# Substitutions in a minibinder against a *Sphingomonas lenta* PA-phosphatase

The target was a PA-phosphatase from *Sphingomonas lenta*, or possibly one domain of it. Its site was a largely helical surface, rich in leucine, alanine and other nonpolar residues, with several charged side chains. The 94-residue binder met it with two helices and a set of strands.

Target sequence: MSYPGPTPVKDFSKLANPFEDAETAVEKIDVTVTEAVAEQSERPWVRVLGFLSEVGDQPPMRVLTLGTTAAGLALRDPRLTRTGLRMFAAHTLATAIKTVIKRSIDRTRPDVALETRYRMERGESREHDLSSFPSGHTAGALAVTQALARDYPQTTAPGLAFSAWVGAMQIPRCKHFVSDVAAGAVIGWAAEQASSRLFDWAEEKLATSGS

Starting binder sequence: DEERFRREYGLDTPAGYRRYLALVRLFKRYLEAAPADGGSYTYSEDENTVKFTFTGDGESTAEVKFEDDTVTMILTMTNADGDTATLEFVFTKQ

Here is the predicted structure of the unmutated complex.
């Protein structure tokens, strides 16, 4: 005899069509791409390049931004110091924005959906399995590399290539949908634009104030 | 445009030194205002080397070695299966 209580959690197991709840045009495109590449997730090249793309994850990127700043200070290199600070600010803002959005939207990750059931709905789950939207790897990597390019423009093309690699590898790994990566890229780009403007303003204020 | 940046931030002029100090003050402001998030970090110092340990999919480390004209950062990533990958970043005084 079941106890009457709050609305039951949806059953994610044993569905004939795990993506039947993907109703929007964007979701259908996402599912089409995922189904086309899902079998690639166990290929050696995906496993190796996917593991290496984890350098774009939040902890390695934060260490890189702080390490760059520390190197600039230790070497008495103002340009390197400036870029490290800019990278740190961009990464921090991109991470904050992505985290707020992840805590507002429950979206089943592709690898989980393939074994259970896809859903996308407003919700505050902190479960990894429901944190598909948006891609934090993509947002953080693009924010950091765009910030780097501000002071070192020769890094623009390799920075974009790196960010594209980090974001693109999430798809055949079945960790994110294409739209998660696209949203992450927009977030990373916007976060760097905003943080760089704030950085430039704060730097000018502190230089003129003498405090 | 290396020469223009050196003029604006070069430590050999009073104006450049002031702008560099602004960067140092900005760093202090960021550290004071930024909340701690994600992973745990441990810090140790031995012979001009700083080591960080942090948690992602597996436990990873970063080692930063400070020398006179060079700073070397070695990042070792570990996945859930125990595989590792090491990246080295070398910063050289210009």
């Amino acid at each position: 005899m079941s106890y009457p209580g709050p609305t039951p959690v949806k059953d994610f197991s044993k569905l004939a069509n795990p993506f039947e709840d993907a109703e929007t045009a964007v979701e259908k495109i996402d599912v089409t791409v995922t189904e086309a590449v899902a079998e690639q997730s166990e290929r050696p090249w995906v496993r190796v390049l996917g593991f290496l793309s984890e350098v774009g994850d939040q902890p390695p990127m934060r260490v890189l931004t702080l390490g760059t700043t520390a190197a600039g200070l230790a070497l008495r290199d103002p340009r390197l110091t400036r870029t490290g600070l800019r990278m740190f600010a961009a990464h921090t803002l991109a991470t904050a924005i992505k985290t707020v959005i992840k805590r507002s939207i429950d979206r089943t990750r592709p690898d989980v959906a393939l074994e259970t059931r896809y859903r996308m709905e407003r919700g505050e789950s902190r479960e990894h399995d429901l944190s598909s939207f948006p891609s934090g790897h993509t947002a953080g990597a693009l924010a950091v590399t765009q910030a780097l390019a501000r002071d070192y423009p020769q890094t623009t093309a390799p920075g974009l290539a790196f960010s594209a690699w980090v974001g693109a590898m999430q798809i055949p790994r079945c960790k994110h949908f294409v739209s998660d990566v696209a949203a992450g890229a927009v977030i990373g780009w916007a976060a760097e634009q905003a943080s760089s403007r704030l950085f430039d303003w704060a730097e000018e204020k502190l230089a003129t104030s003498g405090s | 445009d290396e020469e223009r940046f050196r003029r604006e931030y070069g430590l050999d002029t009073p104006a450049g030194y002031r702008r560099y100090l602004a960067l140092v003050r900005l760093f202090k402001r960021y550290l004071e205002a930024a909340p701690a998030d994600g992973g745990s970090y441990t810090y140790s110092e031995d012979e001009n080397t700083v080591k960080f340990t942090f948690t992602g999919d597996g436990e990873s480390t970063a080692e930063v070695k400070f020398e006179d004209d060079t700073v070397t950062m070695i990042l070792t990533m570990t996945n859930a299966d125990g595989d590792t990958a090491t990246l080295e970043f070398v910063f050289t005084k210009q």

All structures and effects on binding were computed rather than measured. Each mutant was made from, and compared with, the best design up to that point, called the working design. Residues belong to the binder unless labelled as the target's.

## G38→N

Loop residue G38 lay at the edge of contact with target Q58. Replacing it with asparagine moved predicted binding neither up nor down, and the substitution was not kept. N38 found no lasting partner, so its amide probably added nothing to the interface.

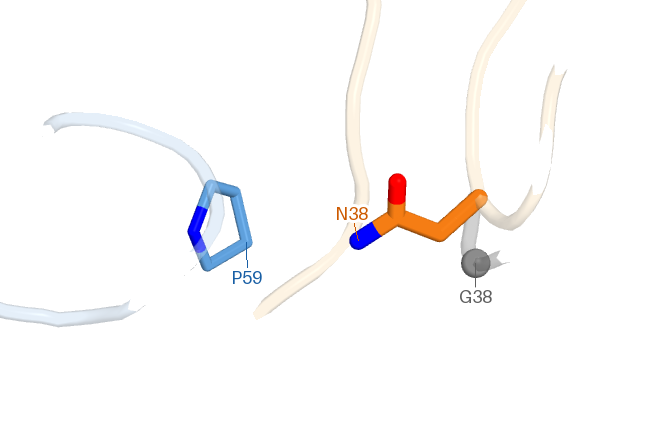
G38→N near target P59, with the old binder laid onto the new pose, the old side chain in gray, the new in orange and target residues in blue. The close-ups each come from a single predicted structure, whose polar contacts are dashed; the text counts only contacts that most of the models share.

## L75→Q

On strand 4, L75 lightly touched target V55 and P60. Glutamine was predicted to impair binding and was discarded. Q75 rested against target P60 and hydrogen-bonded to its backbone, but that bond may not have repaid the cost of placing an amide in nonpolar surroundings.

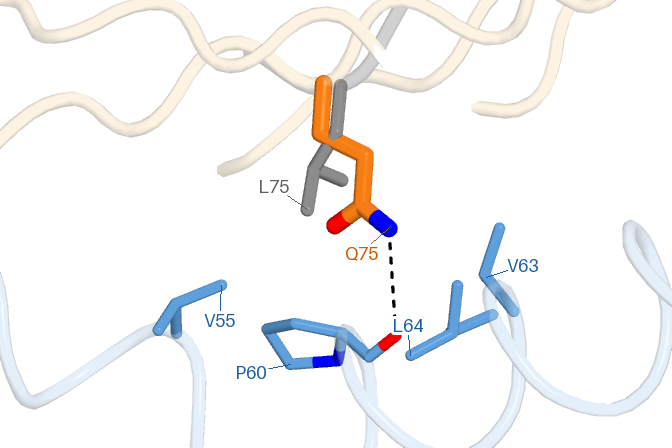
L75→Q with target V55, P60, V63 and L64.

## T13→S, Y20→F, R25→A and V71→I

Loop residue T13 had no stable contact. In helix 2, Y20 lay against target P78 and R25 grazed target L206, while V71 on strand 4 met target A71 and L75. The mutant was modelled as far less sticky toward the target and was dropped. It could not be placed reliably, so no contacts were available to explain the loss or implicate one substitution.

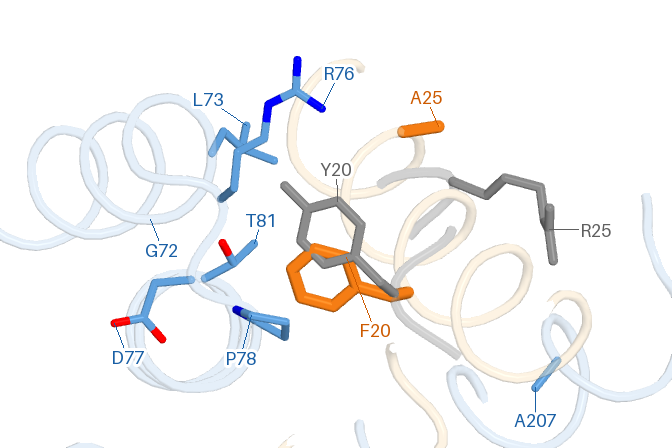
Y20→F and R25→A, laid onto the earlier design's pose, with target residues including L73, R76, P78 and A207.

## V64→L

V64 on strand 3 made no consistent contact with the target. The computed outcome of V64→L was an improvement, and this mutant became the working design. L64 lay against target G67, A70 and A71, whose small size probably left room that leucine could fill and the shorter valine could not. Y41 and F52 also gained contact with target L66, although F54 and F66 lost some packing.

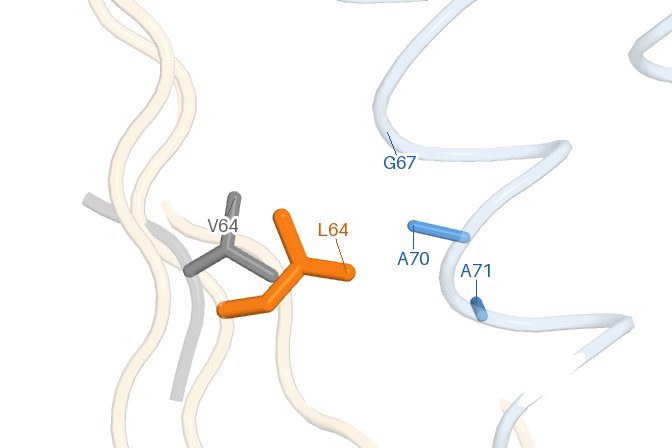
V64→L with target G67, A70 and A71.

## V24→R, R25→K, Y30→Q and Y41→F

In helix 2, V24 brushed target L73, R25 hydrogen-bonded to the backbone of target L206, and Y30 covered target L85, F88 and A89. Y41 on strand 1 bonded to target R62 and touched target L66. Together the substitutions made predicted binding stronger, and all were carried forward.

R24 packed against target L73, K25 against target L206 and F41 against target L66. Q30 touched target L85 and F88 and bonded to the backbone of the former. Y9 also gained contacts with target R82 and E203. Better seating of the helices may have contributed, but no single substitution could be credited.

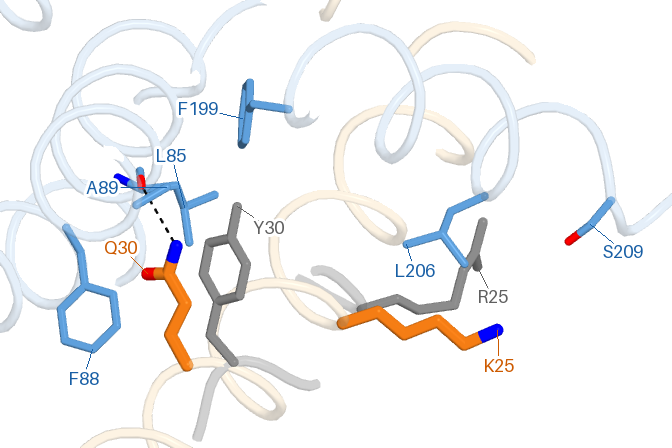
Y30→Q and R25→K with target residues including L85, F88, A89 and L206.

## Q30→Y

Q30 contacted target L85 and F88, with a hydrogen bond to the backbone of the former. With tyrosine restored, modelled engagement was comparable to that of the working design, which retained Q30. Y30 touched both residues without the bond, suggesting that the bond was dispensable.

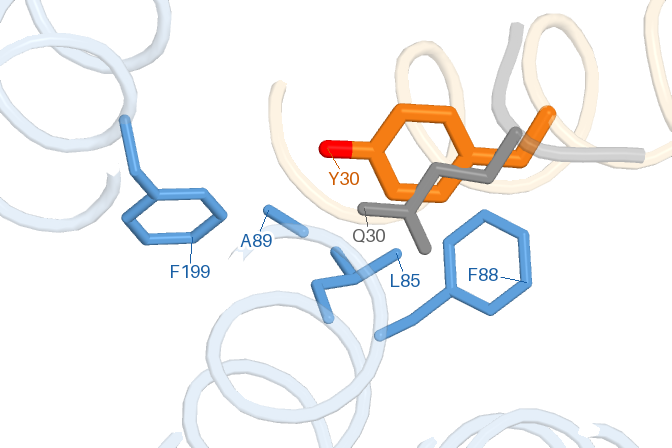
Q30→Y with target L85, F88, A89 and F199.

## L75→Q in the L64 background

L75 now made glancing contact with target V55, P60 and V63. Glutamine shifted predicted binding downward, so leucine stayed. Q75 again bonded to the backbone of target P60 and also touched target V63, while F52 lost its contact with that valine. The same result in two backgrounds suggested that this patch preferred a nonpolar side chain.

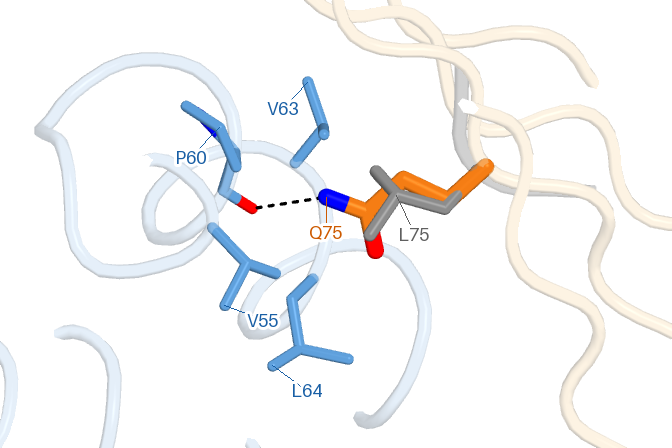
L75→Q with target V55, P60, V63 and L64.

## F27→N, F54→L and T92→N

F27 in helix 2 spanned target T69, A70, L73 and L85. F54 on strand 2 met target Q58, P59 and R62, and T92 on strand 5 grazed target L75. The combination was predicted to impair binding and was set aside.

N27 had no stable contact, L54 touched target P59, R62 and V63, and N92 remained marginal. Removing the F27 ring from its hydrophobic patch was a plausible cause, though that change was not isolated.

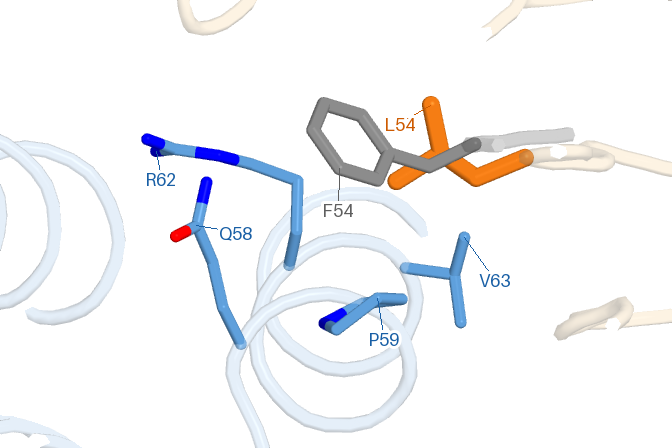
F54→L with target Q58, P59, R62 and V63.

## E2→G, Y9→V, R19→L and F41→W

In helix 1, E2 formed a salt bridge with target R79, while Y9 touched target P78 and hydrogen-bonded to target R82 and E203. R19 in helix 2 paired with target E204, and F41 met target L66. The mutant was computed to hold the target less well and was not adopted.

None of the new residues kept a steady contact, and the binder shifted. Losing several polar anchors at once probably contributed.

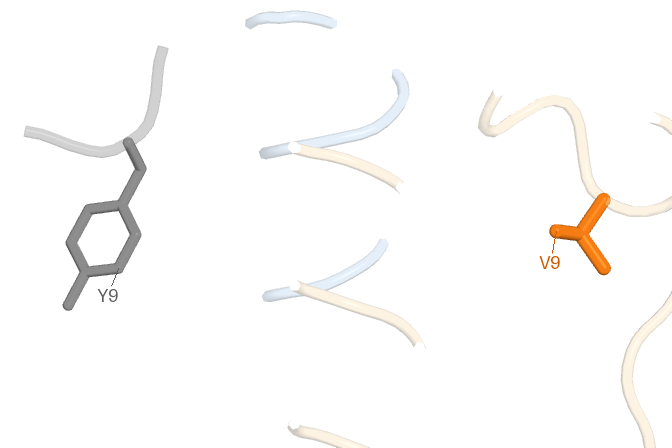
Y9→V, with the old binder laid onto the new pose and no target residue close enough to be drawn.

## E8→L

E8 in helix 1 had no regular partner on the target. The predicted outcome of E8→L was a loss, and the working design was unchanged. L8 reached target E203, L206 and A207, but A22 lost contact with the latter two, and Y9 lost its hydrogen bond to target R82. The new packing may have come at the expense of existing interactions.

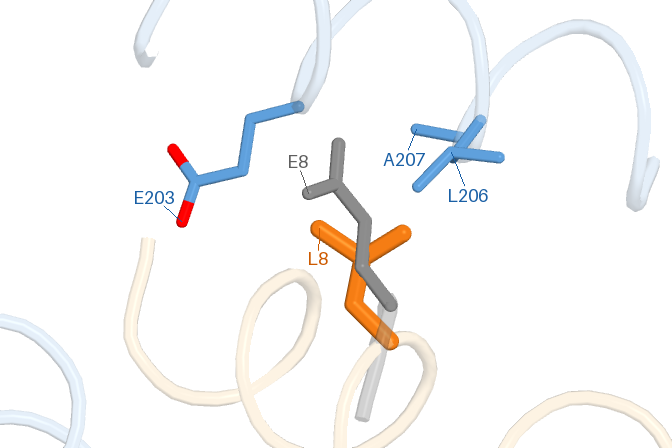
E8→L with target E203, L206 and A207, the old binder laid onto the new pose.

## F66→K

F66 on strand 3 rested on target A74. Lysine made predicted binding essentially no different and was not kept. K66 touched the same alanine, perhaps because its aliphatic stem could stand in for the ring.

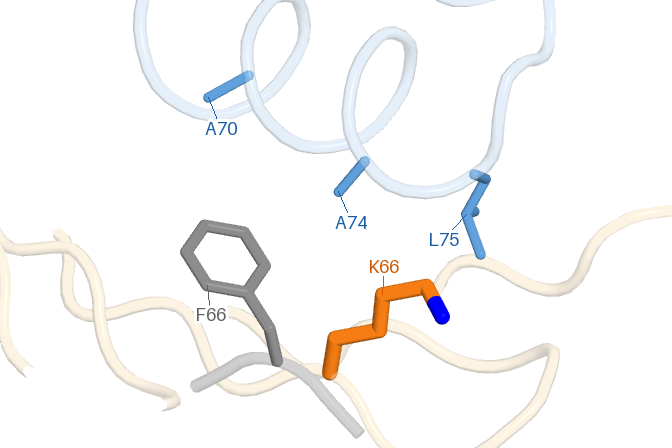
F66→K with target A70, A74 and L75.

## E8→L, K28→F and Q30→Y

Neither E8 nor helix 2 residue K28 contacted the target steadily, whereas Q30 engaged target L85 and F88. Modelled engagement improved, and this mutant became the working design.

L8 only grazed target E203 and A207, F28 had no stable contact, and Y30 lay against target F88. Elsewhere, R4 gained a salt bridge with target E203 while nearing the like-charged target R82, and F5 gained contact with target P78. Alone, E8→L had been unfavorable and Q30→Y neutral, so the gain presumably arose from K28→F or from the combination. The contacts did not clearly explain it.

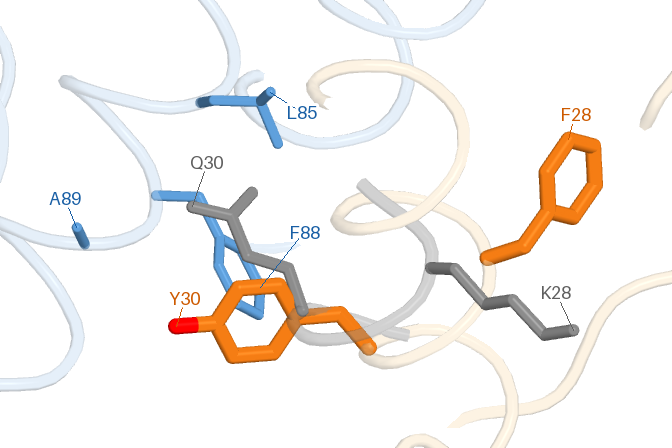
Q30→Y and K28→F with target L85, F88 and A89.

## F66→K in the F28 background

F66 still lay against target A74. Lysine produced no clear movement in predicted binding, and phenylalanine was retained. K66 again preserved the contact, supporting the inference that a ring was unnecessary here.

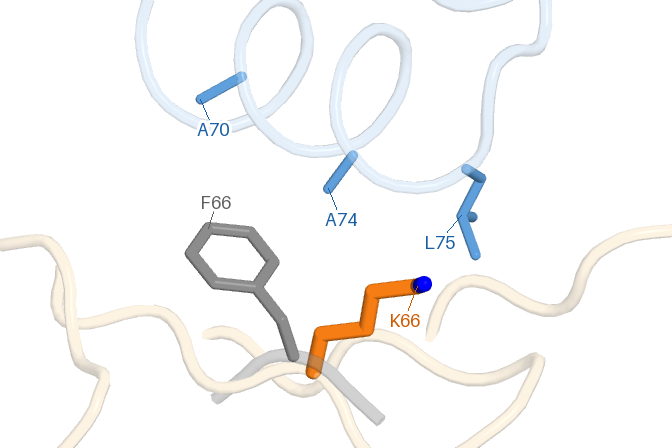
F66→K with target A70, A74 and L75.

## L11→V, R19→P and F52→L

Loop residue L11 touched target R76 and P78, R19 met target A207, and F52 on strand 2 covered target V63, L66, G67 and A70. The substitutions were predicted to weaken binding and were discarded.

V11 kept only target R76, L52 kept only target V63 and L66, and P19 had no lasting contact. The salt bridges of E2 and R4 also disappeared. Shorter side chains or distortion of helix 2 by proline could have been responsible.

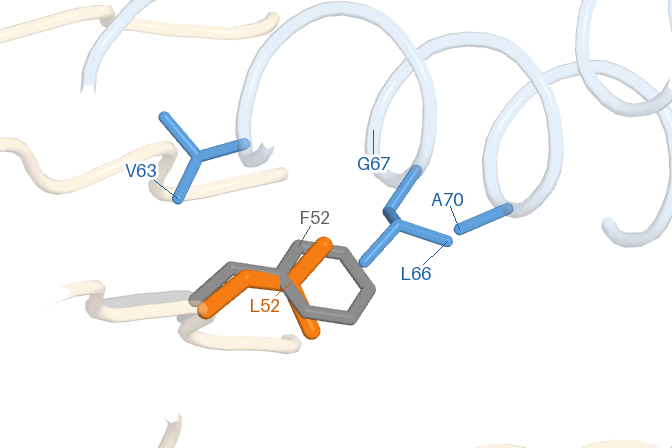
F52→L with target V63, L66, G67 and A70.

## L11→P, L23→I, S60→F and V71→I

L11 contacted target R76 and P78, and L23 in helix 2 sat against target T81, R82 and L85. S60 on strand 3 met target P59 and P60, and V71 met target A71 and L75. This mutant was modelled as binding far more weakly and was rejected.

The pose shifted, P11 and I23 lost steady contact, and the E2 and R4 salt bridges broke. F60 additionally reached target V63, and I71 target A74, but apparently without offsetting the losses along the helices. Individual effects could not be separated.

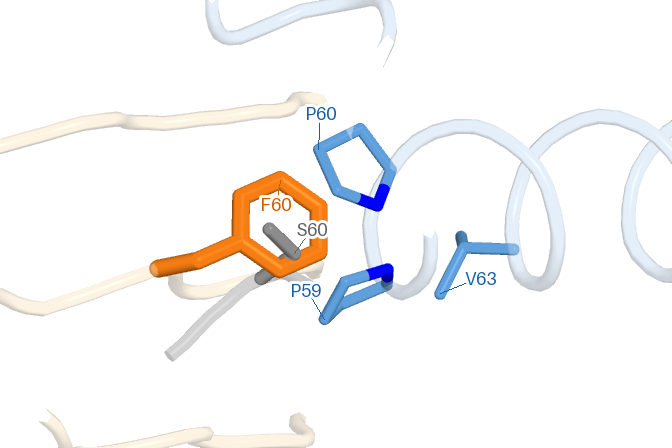
S60→F with target P59, P60 and V63.

## The final design and what the predictions favored

The best design overall carried E8→L, V24→R, R25→K, K28→F, Y41→F and V64→L, with position 30 returned to tyrosine. Its predicted binding was far better than that of the start, and its interface was modelled with confidence.

Final binder sequence: DEERFRRLYGLDTPAGYRRYLALRKLFFRYLEAAPADGGSFTYSEDENTVKFTFTGDGESTAELKFEDDTVTMILTMTNADGDTATLEFVFTKQ

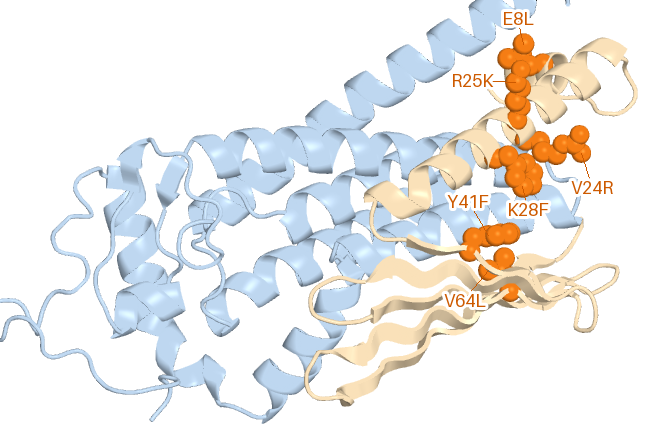
The whole final complex, with the target in pale blue, the binder in pale orange and side chains that differ from the start as orange spheres.

The predictions favored nonpolar coverage of the target helix running from P59 to L75. The clearest preferences were for leucine over valine at binder position 64, opposite target G67, A70 and A71, and for leucine over glutamine at position 75. Aromatic F27, F52 and F54 and aliphatic L11, L23 and V71 supplied further packing. Helix 1 added polar anchors, with acidic E2 facing target R79, and basic R4 and the hydrogen-bonding Y9 facing target E203. Support for these other positions came only from contacts and combined substitutions. Position 30 accepted tyrosine or glutamine, and position 66 phenylalanine or lysine.

The predictions disfavored combinations that shrank the contacting aromatics, stripped the polar anchors or put proline at position 11 or 19. V71→I appeared in both of the largest losses, although it was never tested alone. Added contacts were not sufficient in themselves, since neither the hydrogen bond from Q75 nor the packing from E8→L alone prevented a fall in predicted binding.